# Designing a nanobody against a Campylobacter RelE/ParE toxin

The target is a RelE/ParE family toxin from a type II toxin-antitoxin system of an unclassified Campylobacter.

Target sequence: MRKITYNSRFESEILGIVEFIARRDGFARAEKLYNEIYAKIAKIPYMPFAYRLDPMANDKNTRDLIYKGFVVPFYISSDKIEILGIYKANLWSGGQNYDMP

Starting nanobody, numbered sequentially along the chain: QVQLQESGGGLVQTGGSLRLSCKASGRTSSIIFTAWSRQAPGKQREFVASISSRSGRTYYSGSVKGRFTVSRDNAKETVYLQMNDLKPEDSAVYYCAAFARVNRAVIGENNSYWGRGTQVTVSS

Predicted structure:
Amino acid sequence: MRKITYNSRFESEILGIVEFIARRDGFARAEKLYNEIYAKIAKIPYMPFAYRLDPMANDKNTRDLIYKGFVVPFYISSDKIEILGIYKANLWSGGQNYDMP
Amino acid sequence: QVQLQESGGGLVQTGGSLRLSCKASGRTSSIIFTAWSRQAPGKQREFVASISSRSGRTYYSGSVKGRFTVSRDNAKETVYLQMNDLKPEDSAVYYCAAFARVNRAVIGENNSYWGRGTQVTVSS
């Protein structure tokens, strides 16, 4: 099984999303989303190539986990899966995506 | 684990000021952000203000914007809520809460931690 590593961009972006959700919807909703995202990421090494190709990347090793409108791009190497970031798909084309879900 | 203790609540007249403190102890480096919430009798708990641990960025509910200021003293591990121009509608139990990063290998760690609350009463 490939090991999961987290890019600092992802770590910053997930915290911004969680802070926004906690402010709007309360700590319980933020905690649930935080844990669900990590649980979904933990499943990636079982079948990493079953995830869709990232439409912005021109290679077969960059894939997307999609959950509740969030996109989590990741890179598959021989021994690792690197989590690259997280953003809300409906906000990506209009501006900075990691502060506002 | 993180522990939070609020202080500074009390009785104050309309138009007065009060400063609440939220002292954090334990694994305080894991705190991502700290928030103040309040709950009046018969009402749902509502967001008041928050401050990010890394950036210091602050957010306020519309009902308190311009009157309340949240700030942080890193040396004291304390977050403050300065409340000015207090109104009877501000009377509530004020809770401090922290959202923290967890080590998922450690059983019993939570993302959120809450203080016991401090009563603020604003009289006419």
């Amino acid at each position: 099984m490939r090991k999961i590593t987290y890019n600092s961009r992802f770590e910053s972006e997930i915290l911004g999303i969680v802070e926004f959700i906690a402010r709007r919807d309360g700590f319980a909703r933020a905690e649930k989303l935080y844990n669900e995202i990590y649980a979904k990421i933990a499943k990636i090494p079982y079948m990493p190539f079953a995830y869709r190709l990232d439409p912005m990347a021109n290679d077969k090793n960059t894939r997307d986990l999609i959950y509740k409108g969030f996109v989590v791009p990741f890179y598959i190497s021989s021994d690792k899966i690197e989590i690259l970031g997280i953003y809300k798909a409906n906000l990506w084309s209009g501006g900075q995506n990691y502060d506002m879900p | 684990q993180v522990q939070l203790q609020e202080s500074g609540g009390g009785l104050v007249q309309t138009g007065g000021s009060l400063r609440l403190s939220c002292k954090a102890s334990g694994r305080t480096s894991s705190i991502i952000f700290t928030a103040w919430s309040r709950q009046a009798p018969g009402k749902q708990r509502e967001f008041v203000a928050s401050i990010s641990s890394r950036s210091g960025r602050t957010y306020y509910s519309g009902s308190v914007k311009g009157r309340f200021t949240v700030s942080r003293d890193n040396a004291k591990e304390t977050v403050y809520l300065q409340m000015n121009d207090l109104k009877p509608e501000d009377s509530a139990v004020y809770y401090c809460a922290a959202f923290a990063r967890v080590n998922r290998a450690v059983i019993g760690e939570n993302n959120s931690y809450w203080g016991r609350g401090t009563q603020v009463t604003v009289s006419s």

Every structure and binding outcome here is a computed prediction, not a measurement.

## 1. Y59M, N111H, S112Y

The binder's Tyr59 rests on target Arg23, while its Asn111 and Ser112 hydrogen-bond to target Glu31. What would you anticipate from Y59M, N111H and S112Y?

A steep predicted decline, with no reliable binding arrangement. Lost hydrogen bonds may contribute. The parent, meaning the best design so far, remains the starting nanobody.

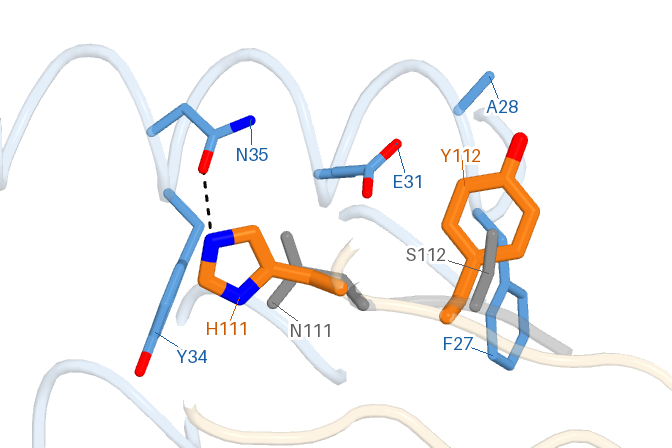
N111H and S112Y near target Phe27, Glu31 and Asn35, with old side chains gray, new ones orange and target residues blue. Each close-up shows one of several predicted models, with close polar atoms joined by dashes; the discussion ignores those that don't recur across predictions.

## 2. F33R, A97K, F99H

Binder Phe33, Ala97 and Phe99 surround target Phe27. Do F33R, A97K and F99H weaken or strengthen the grip?

They greatly weaken the modelled grip, so the parent stays. No dependable complex emerges, plausibly because charged and polar groups suit this hydrophobic patch poorly.

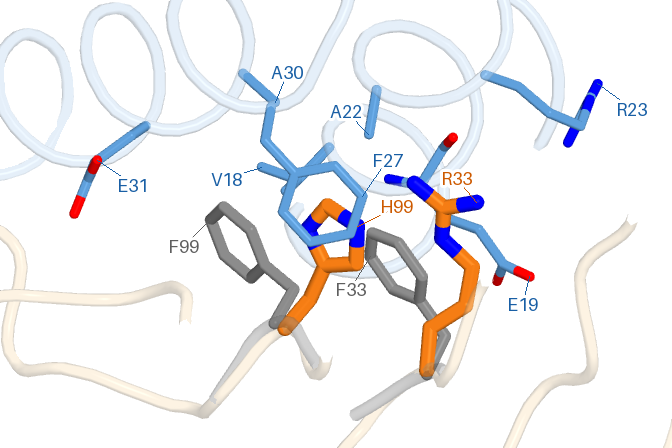
F99H and F33R overlaid on the parent's pose, near target Val18, Glu19 and Phe27.

## 3. V102P, R104S

Binder Val102 grazes target Tyr34, and binder Arg104 hydrogen-bonds to target Asn35. Does the V102P, R104S variant bind more tightly than the parent?

No, predicted binding is similar, and the parent is kept. Pro102 settles against Tyr34 while Ser104 makes no lasting contact, so the effects may cancel.

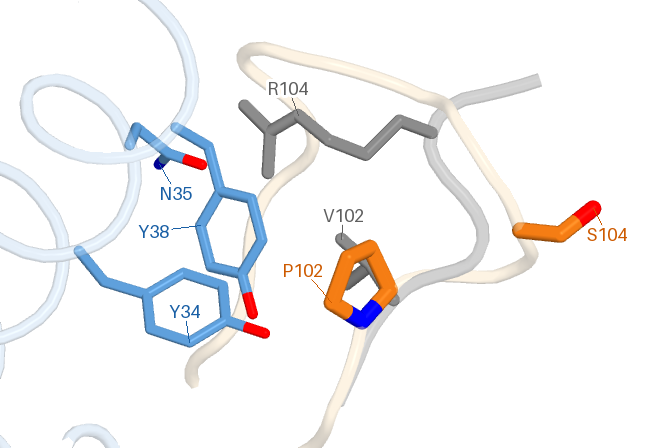
V102P and R104S beside target Tyr34, Asn35 and Tyr38.

## 4. F99Y, R104K, S112E

Binder Phe99 nestles among target Val18, Phe27 and Tyr34, while Arg104 and Ser112 hydrogen-bond to target Asn35 and Glu31, respectively. How would F99Y, R104K and S112E change engagement?

Predicted engagement weakens sharply, and the variant is dropped. Its placement is uncertain, but Glu112 might repel Glu31, or the added tyrosine hydroxyl might resist burial.

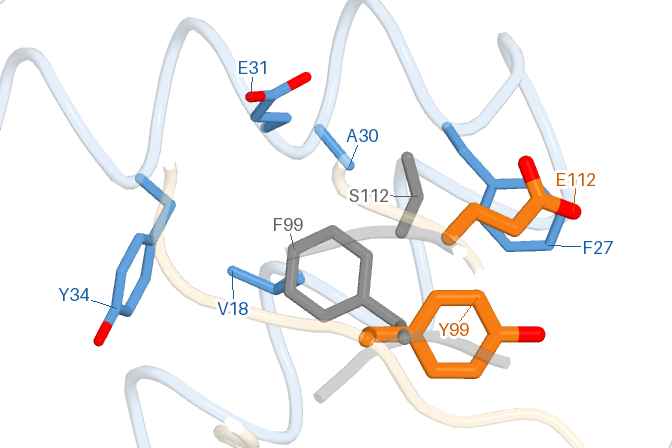
F99Y and S112E near target Val18, Phe27 and Glu31.

## 5. F33D, S50T, Y59W

Binder Phe33 covers target Val18, Glu19, Ala22 and Phe27. Binder Ser50 brushes target Arg23, on which Tyr59 rests. True or false: the F33D, S50T, Y59W variant binds less tightly than the parent?

True, far less tightly by prediction, so the parent stands. No convincing pose appears, and burying aspartate's charge is a likely contributor.

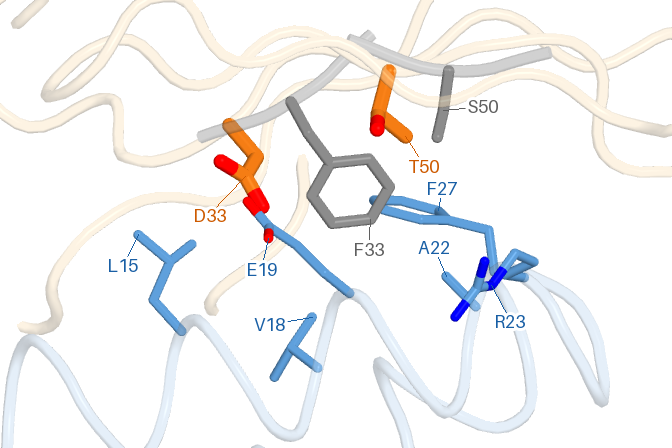
F33D and S50T near target Glu19, Arg23 and Phe27.

## 6. N111W

Binder Asn111 touches target Tyr34 and hydrogen-bonds to target Asn35, with a backbone hydrogen bond to Glu31. Gain, loss or no change from N111W?

A large predicted loss, and the replacement is discarded. The binder cannot be placed reliably, suggesting that tryptophan is too bulky for this polar niche.

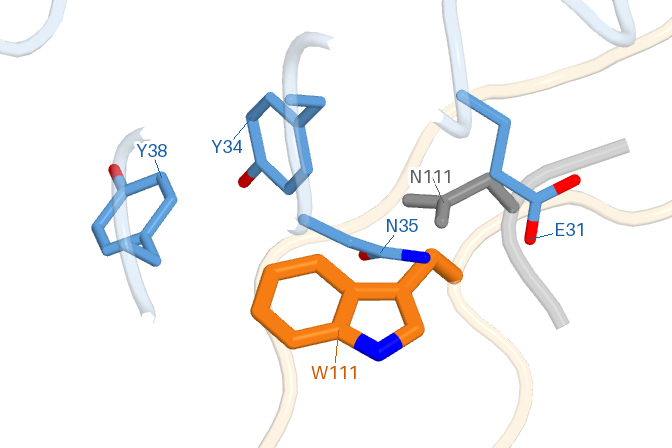
N111W beside target Glu31, Tyr34 and Asn35.

## 7. S112K

Binder Ser112 lies against target Phe27 and hydrogen-bonds to target Glu31. What would you expect from S112K?

A severe decline in computed binding, with no trustworthy pose, so serine stays. Lysine could in principle pair with Glu31, but the position apparently needs a short side chain.

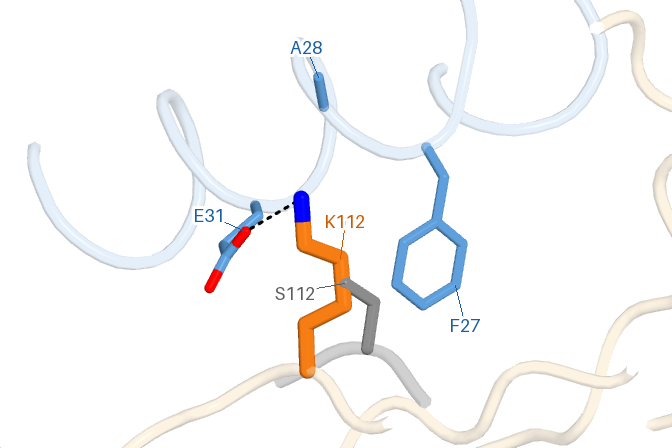
S112K beside target Phe27, Ala28 and Glu31.

## 8. F33R, N110Y

Binder Phe33 contacts target Glu19 as well as the hydrophobic patch, and binder Asn110 skims target Glu31. Do F33R and N110Y loosen or tighten the grip?

They loosen the predicted grip drastically and are dropped. No clear arrangement emerges; perhaps attraction to Glu19 cannot repay the loss of aromatic packing.

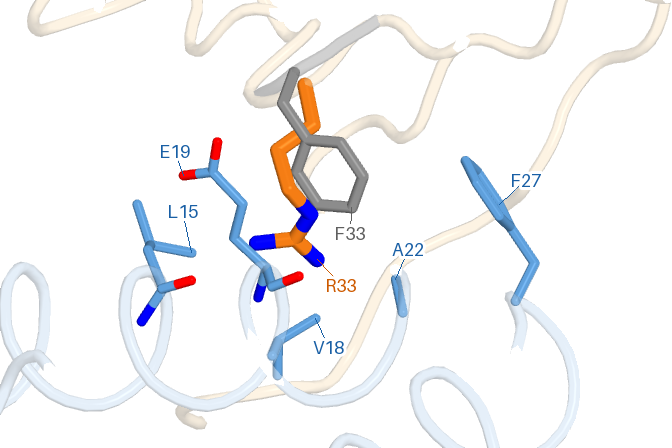
F33R overlaid on the parent's pose, near target Val18, Glu19 and Phe27.

## 9. F33V, A35Y

Binder Phe33 and Ala35 both meet target Phe27. Does the F33V, A35Y variant bind more tightly than the parent?

No, it is predicted to bind far less tightly, without a settled pose, and the parent remains. Valine may leave a gap, tyrosine may crowd Phe27, or both.

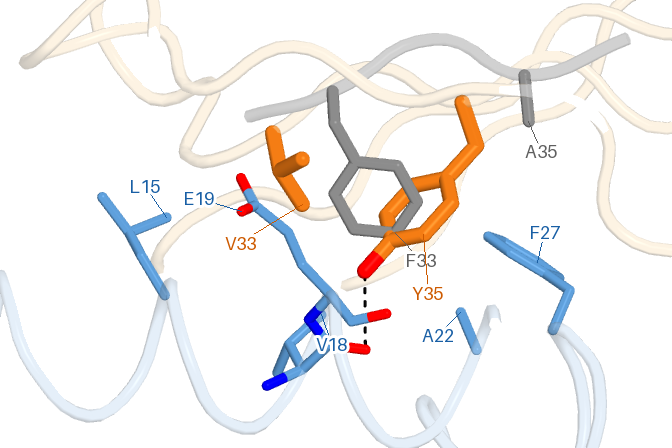
F33V and A35Y near target Val18, Ala22 and Phe27.

## 10. I32V, F33D, S50D

Binder Ile32 leans on target Leu15, Phe33 covers the hydrophobic patch, and Ser50 lightly touches target Glu19. How would I32V, F33D and S50D alter engagement?

Modelled engagement falls steeply, and none is kept. The pose is unresolved, though both aspartates could be repelled by Glu19.

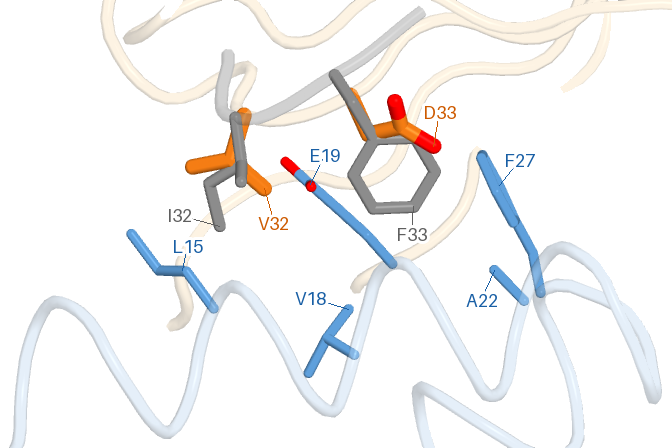
F33D and I32V near target Leu15, Glu19 and Phe27.

## 11. I51V, Y59F, N110S

Binder Ile51 and Asn110 graze target Glu19 and Glu31, respectively, while Tyr59 lies on target Arg23. True or false: I51V, Y59F and N110S weaken binding?

False; predicted binding is roughly equal, and the parent is retained. All these contacts persist, suggesting that Tyr59's hydroxyl is dispensable.

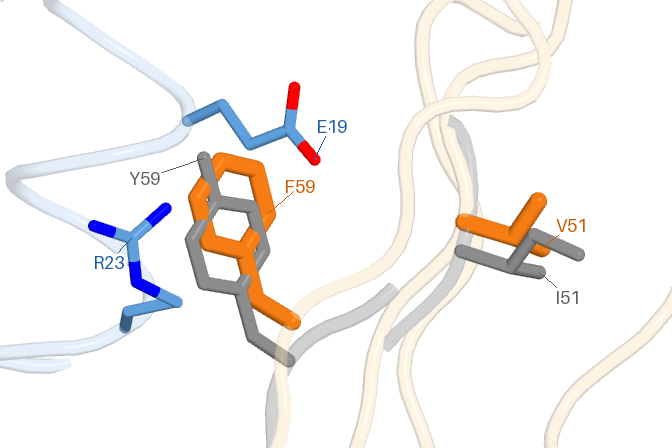
Y59F and I51V beside target Glu19 and Arg23.

## 12. N111K, S112N

Binder Asn111 and Ser112 supply hydrogen bonds around target Glu31 and Asn35. Gain, loss or no change from N111K and S112N?

A heavy predicted loss, leaving the parent in place. No credible complex forms, so polarity alone seems insufficient; side-chain length probably matters too.

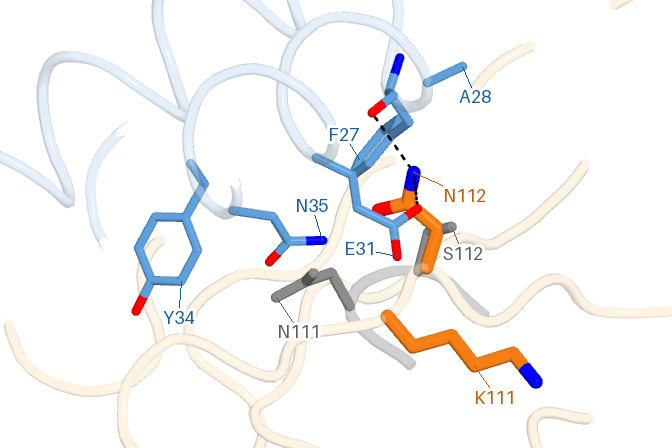
S112N and N111K near target Phe27, Glu31 and Asn35.

## 13. F99L, A100G, R104L

Binder Phe99 contacts target Val18, Phe27, Ala30, Glu31 and Tyr34. Binder Ala100 has no stable contact, and Arg104 hydrogen-bonds to target Asn35. What would you anticipate from F99L, A100G and R104L?

A predicted improvement, and this variant becomes the parent. Leu99 retains Val18, Phe27 and Glu31, Gly100 brushes Tyr34, and Leu104 reaches target Tyr6 and Tyr38. Binder Val102 now presses against Tyr34, Asn35 and Tyr38, although Asn111 and Ser112 lose some packing. Broader hydrophobic coverage by the CDR3 loop may explain the gain, but no single replacement can take credit.

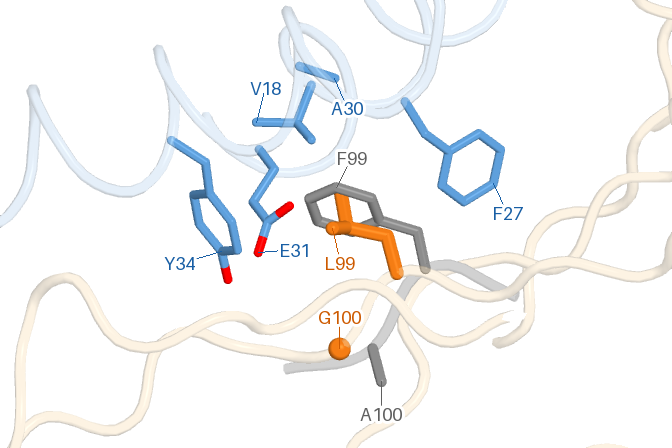
F99L and A100G near target Val18, Phe27 and Tyr34.

## 14. R101Y, N111H

Binder Arg101 skims target Leu15 and Tyr34, while Asn111 still bonds to target Glu31 and Asn35. Do R101Y and N111H weaken or strengthen the grip?

They greatly weaken the predicted grip and are discarded. No reliable pose remains, consistent with a need for Asn111, though Tyr101 may contribute.

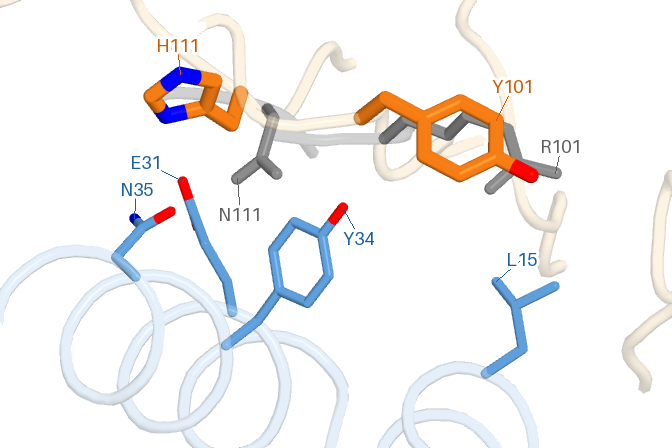
N111H and R101Y near target Leu15, Glu31 and Asn35.

## 15. N110R

Binder Asn110 only just reaches target Glu31. Does the N110R variant bind more tightly than the parent?

Yes, by prediction, and it becomes the parent. Arg110 forms a salt bridge with Glu31, and Leu99 gains packing against target Tyr34. Val102 loses a backbone hydrogen bond to Tyr34, and Asn111 its packing on Glu31. Arginine's reach and complementary charge probably outweigh these losses.

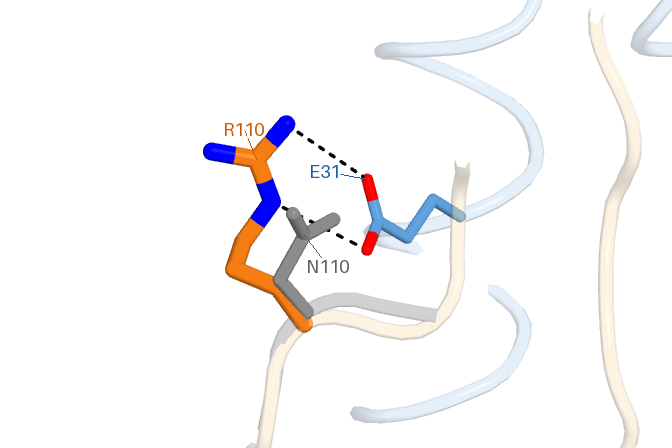
N110R beside target Glu31.

## 16. V102R

Binder Val102 sits among target Tyr34, Asn35 and Tyr38. How would V102R change engagement?

It markedly weakens modelled engagement, so valine stays. Arginine touches both tyrosines and adds hydrogen bonds to Tyr34 and Asn35. However, binder Ile107 leaves target Tyr38 and Ala39, and binder Gly108 loses its backbone bond to Asn35. The larger residue seems to displace the neighbouring stretch of loop.

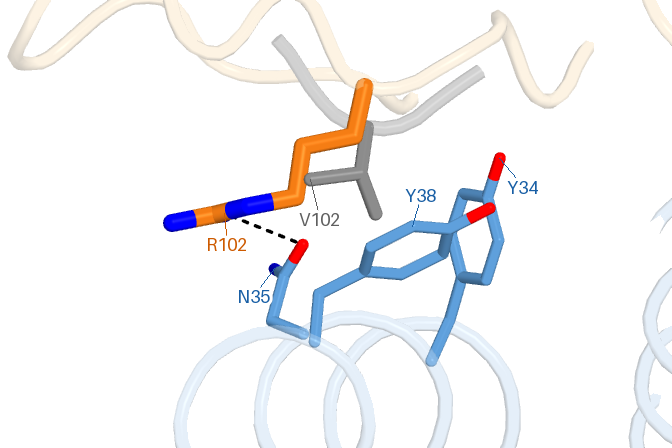
V102R beside target Tyr34, Asn35 and Tyr38.

## 17. I32G

Binder Ile32 now contacts target Leu15 and Tyr34. True or false: the I32G variant binds less tightly than the parent?

True, predicted binding is much weaker, and isoleucine stays. Glycine scarcely reaches Leu15, and the same Ile107 and Gly108 contacts vanish. New salt bridges from binder Arg54 and Arg101 to target Glu11 apparently cannot replace the lost packing.

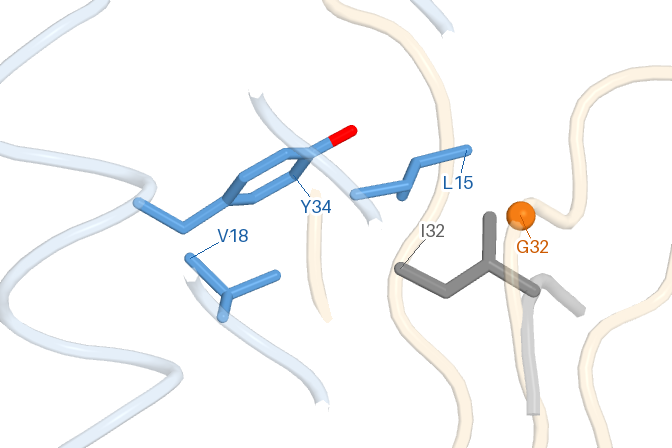
I32G beside target Leu15, Val18 and Tyr34.

## 18. S52G, V106N

Binder Ser52 hydrogen-bonds to target Glu19, and binder Val106 has no persistent contact. Gain, loss or no change from S52G and V106N?

A predicted gain, and both replacements are kept. Gly52 merely grazes Glu19 and Asn106 finds no steady partner, so the contacts do not explain the result.

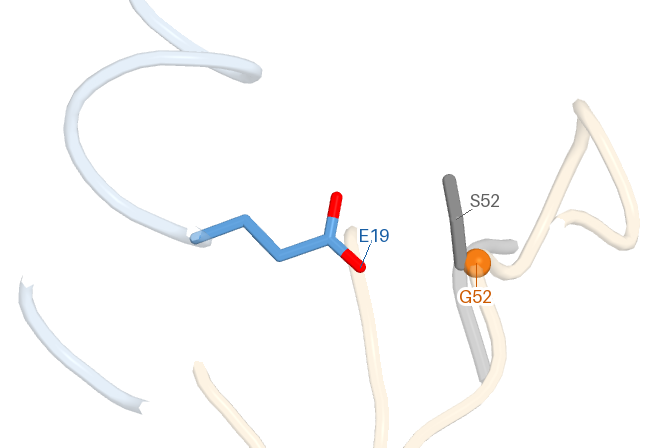
S52G beside target Glu19.

## What this target wants

The best design carries S52G, F99L, A100G, R104L, V106N and N110R, and is predicted to bind far better than the start, with a confidently modelled interface.

Final sequence: QVQLQESGGGLVQTGGSLRLSCKASGRTSSIIFTAWSRQAPGKQREFVASIGSRSGRTYYSGSVKGRFTVSRDNAKETVYLQMNDLKPEDSAVYYCAALGRVNLANIGERNSYWGRGTQVTVSS

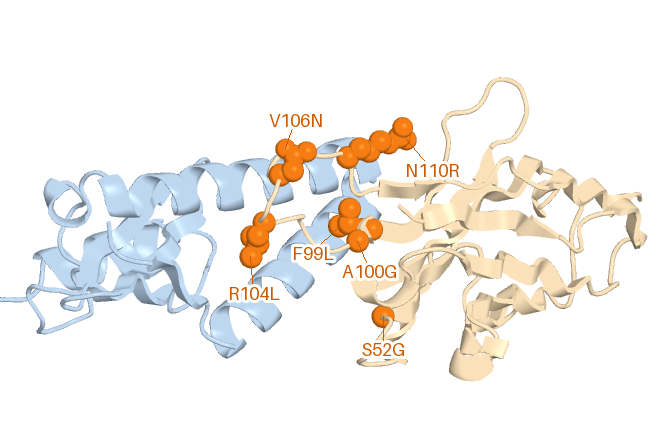
The final complex, with the target pale blue, the binder pale orange and side chains that differ from the start as orange spheres.

The predictions favor hydrophobic cover for the target's helices. Binder Phe33, Leu99, Trp114 and the small Ala35 and Ala97 surround target Phe27. Ile32 covers target Leu15 and Tyr34, and the aromatic Phe47 and Tyr59 meet target Arg23. The aliphatic Val102, Leu104 and Ile107 gather around target Tyr38.

At target Glu31 and Asn35, they favor compact hydrogen-bonding partners: binder Gly108, Asn111 and Ser112. Arginine helps at binder position 110, although its salt bridge is not among the final design's main contacts.

They disfavor tryptophan at binder position 111, lysine at 112, arginine at 102 and glycine at 32. Every variant replacing Phe33 also fares badly, though always alongside other replacements. New polar contacts appear to be a poor trade when they cost established packing.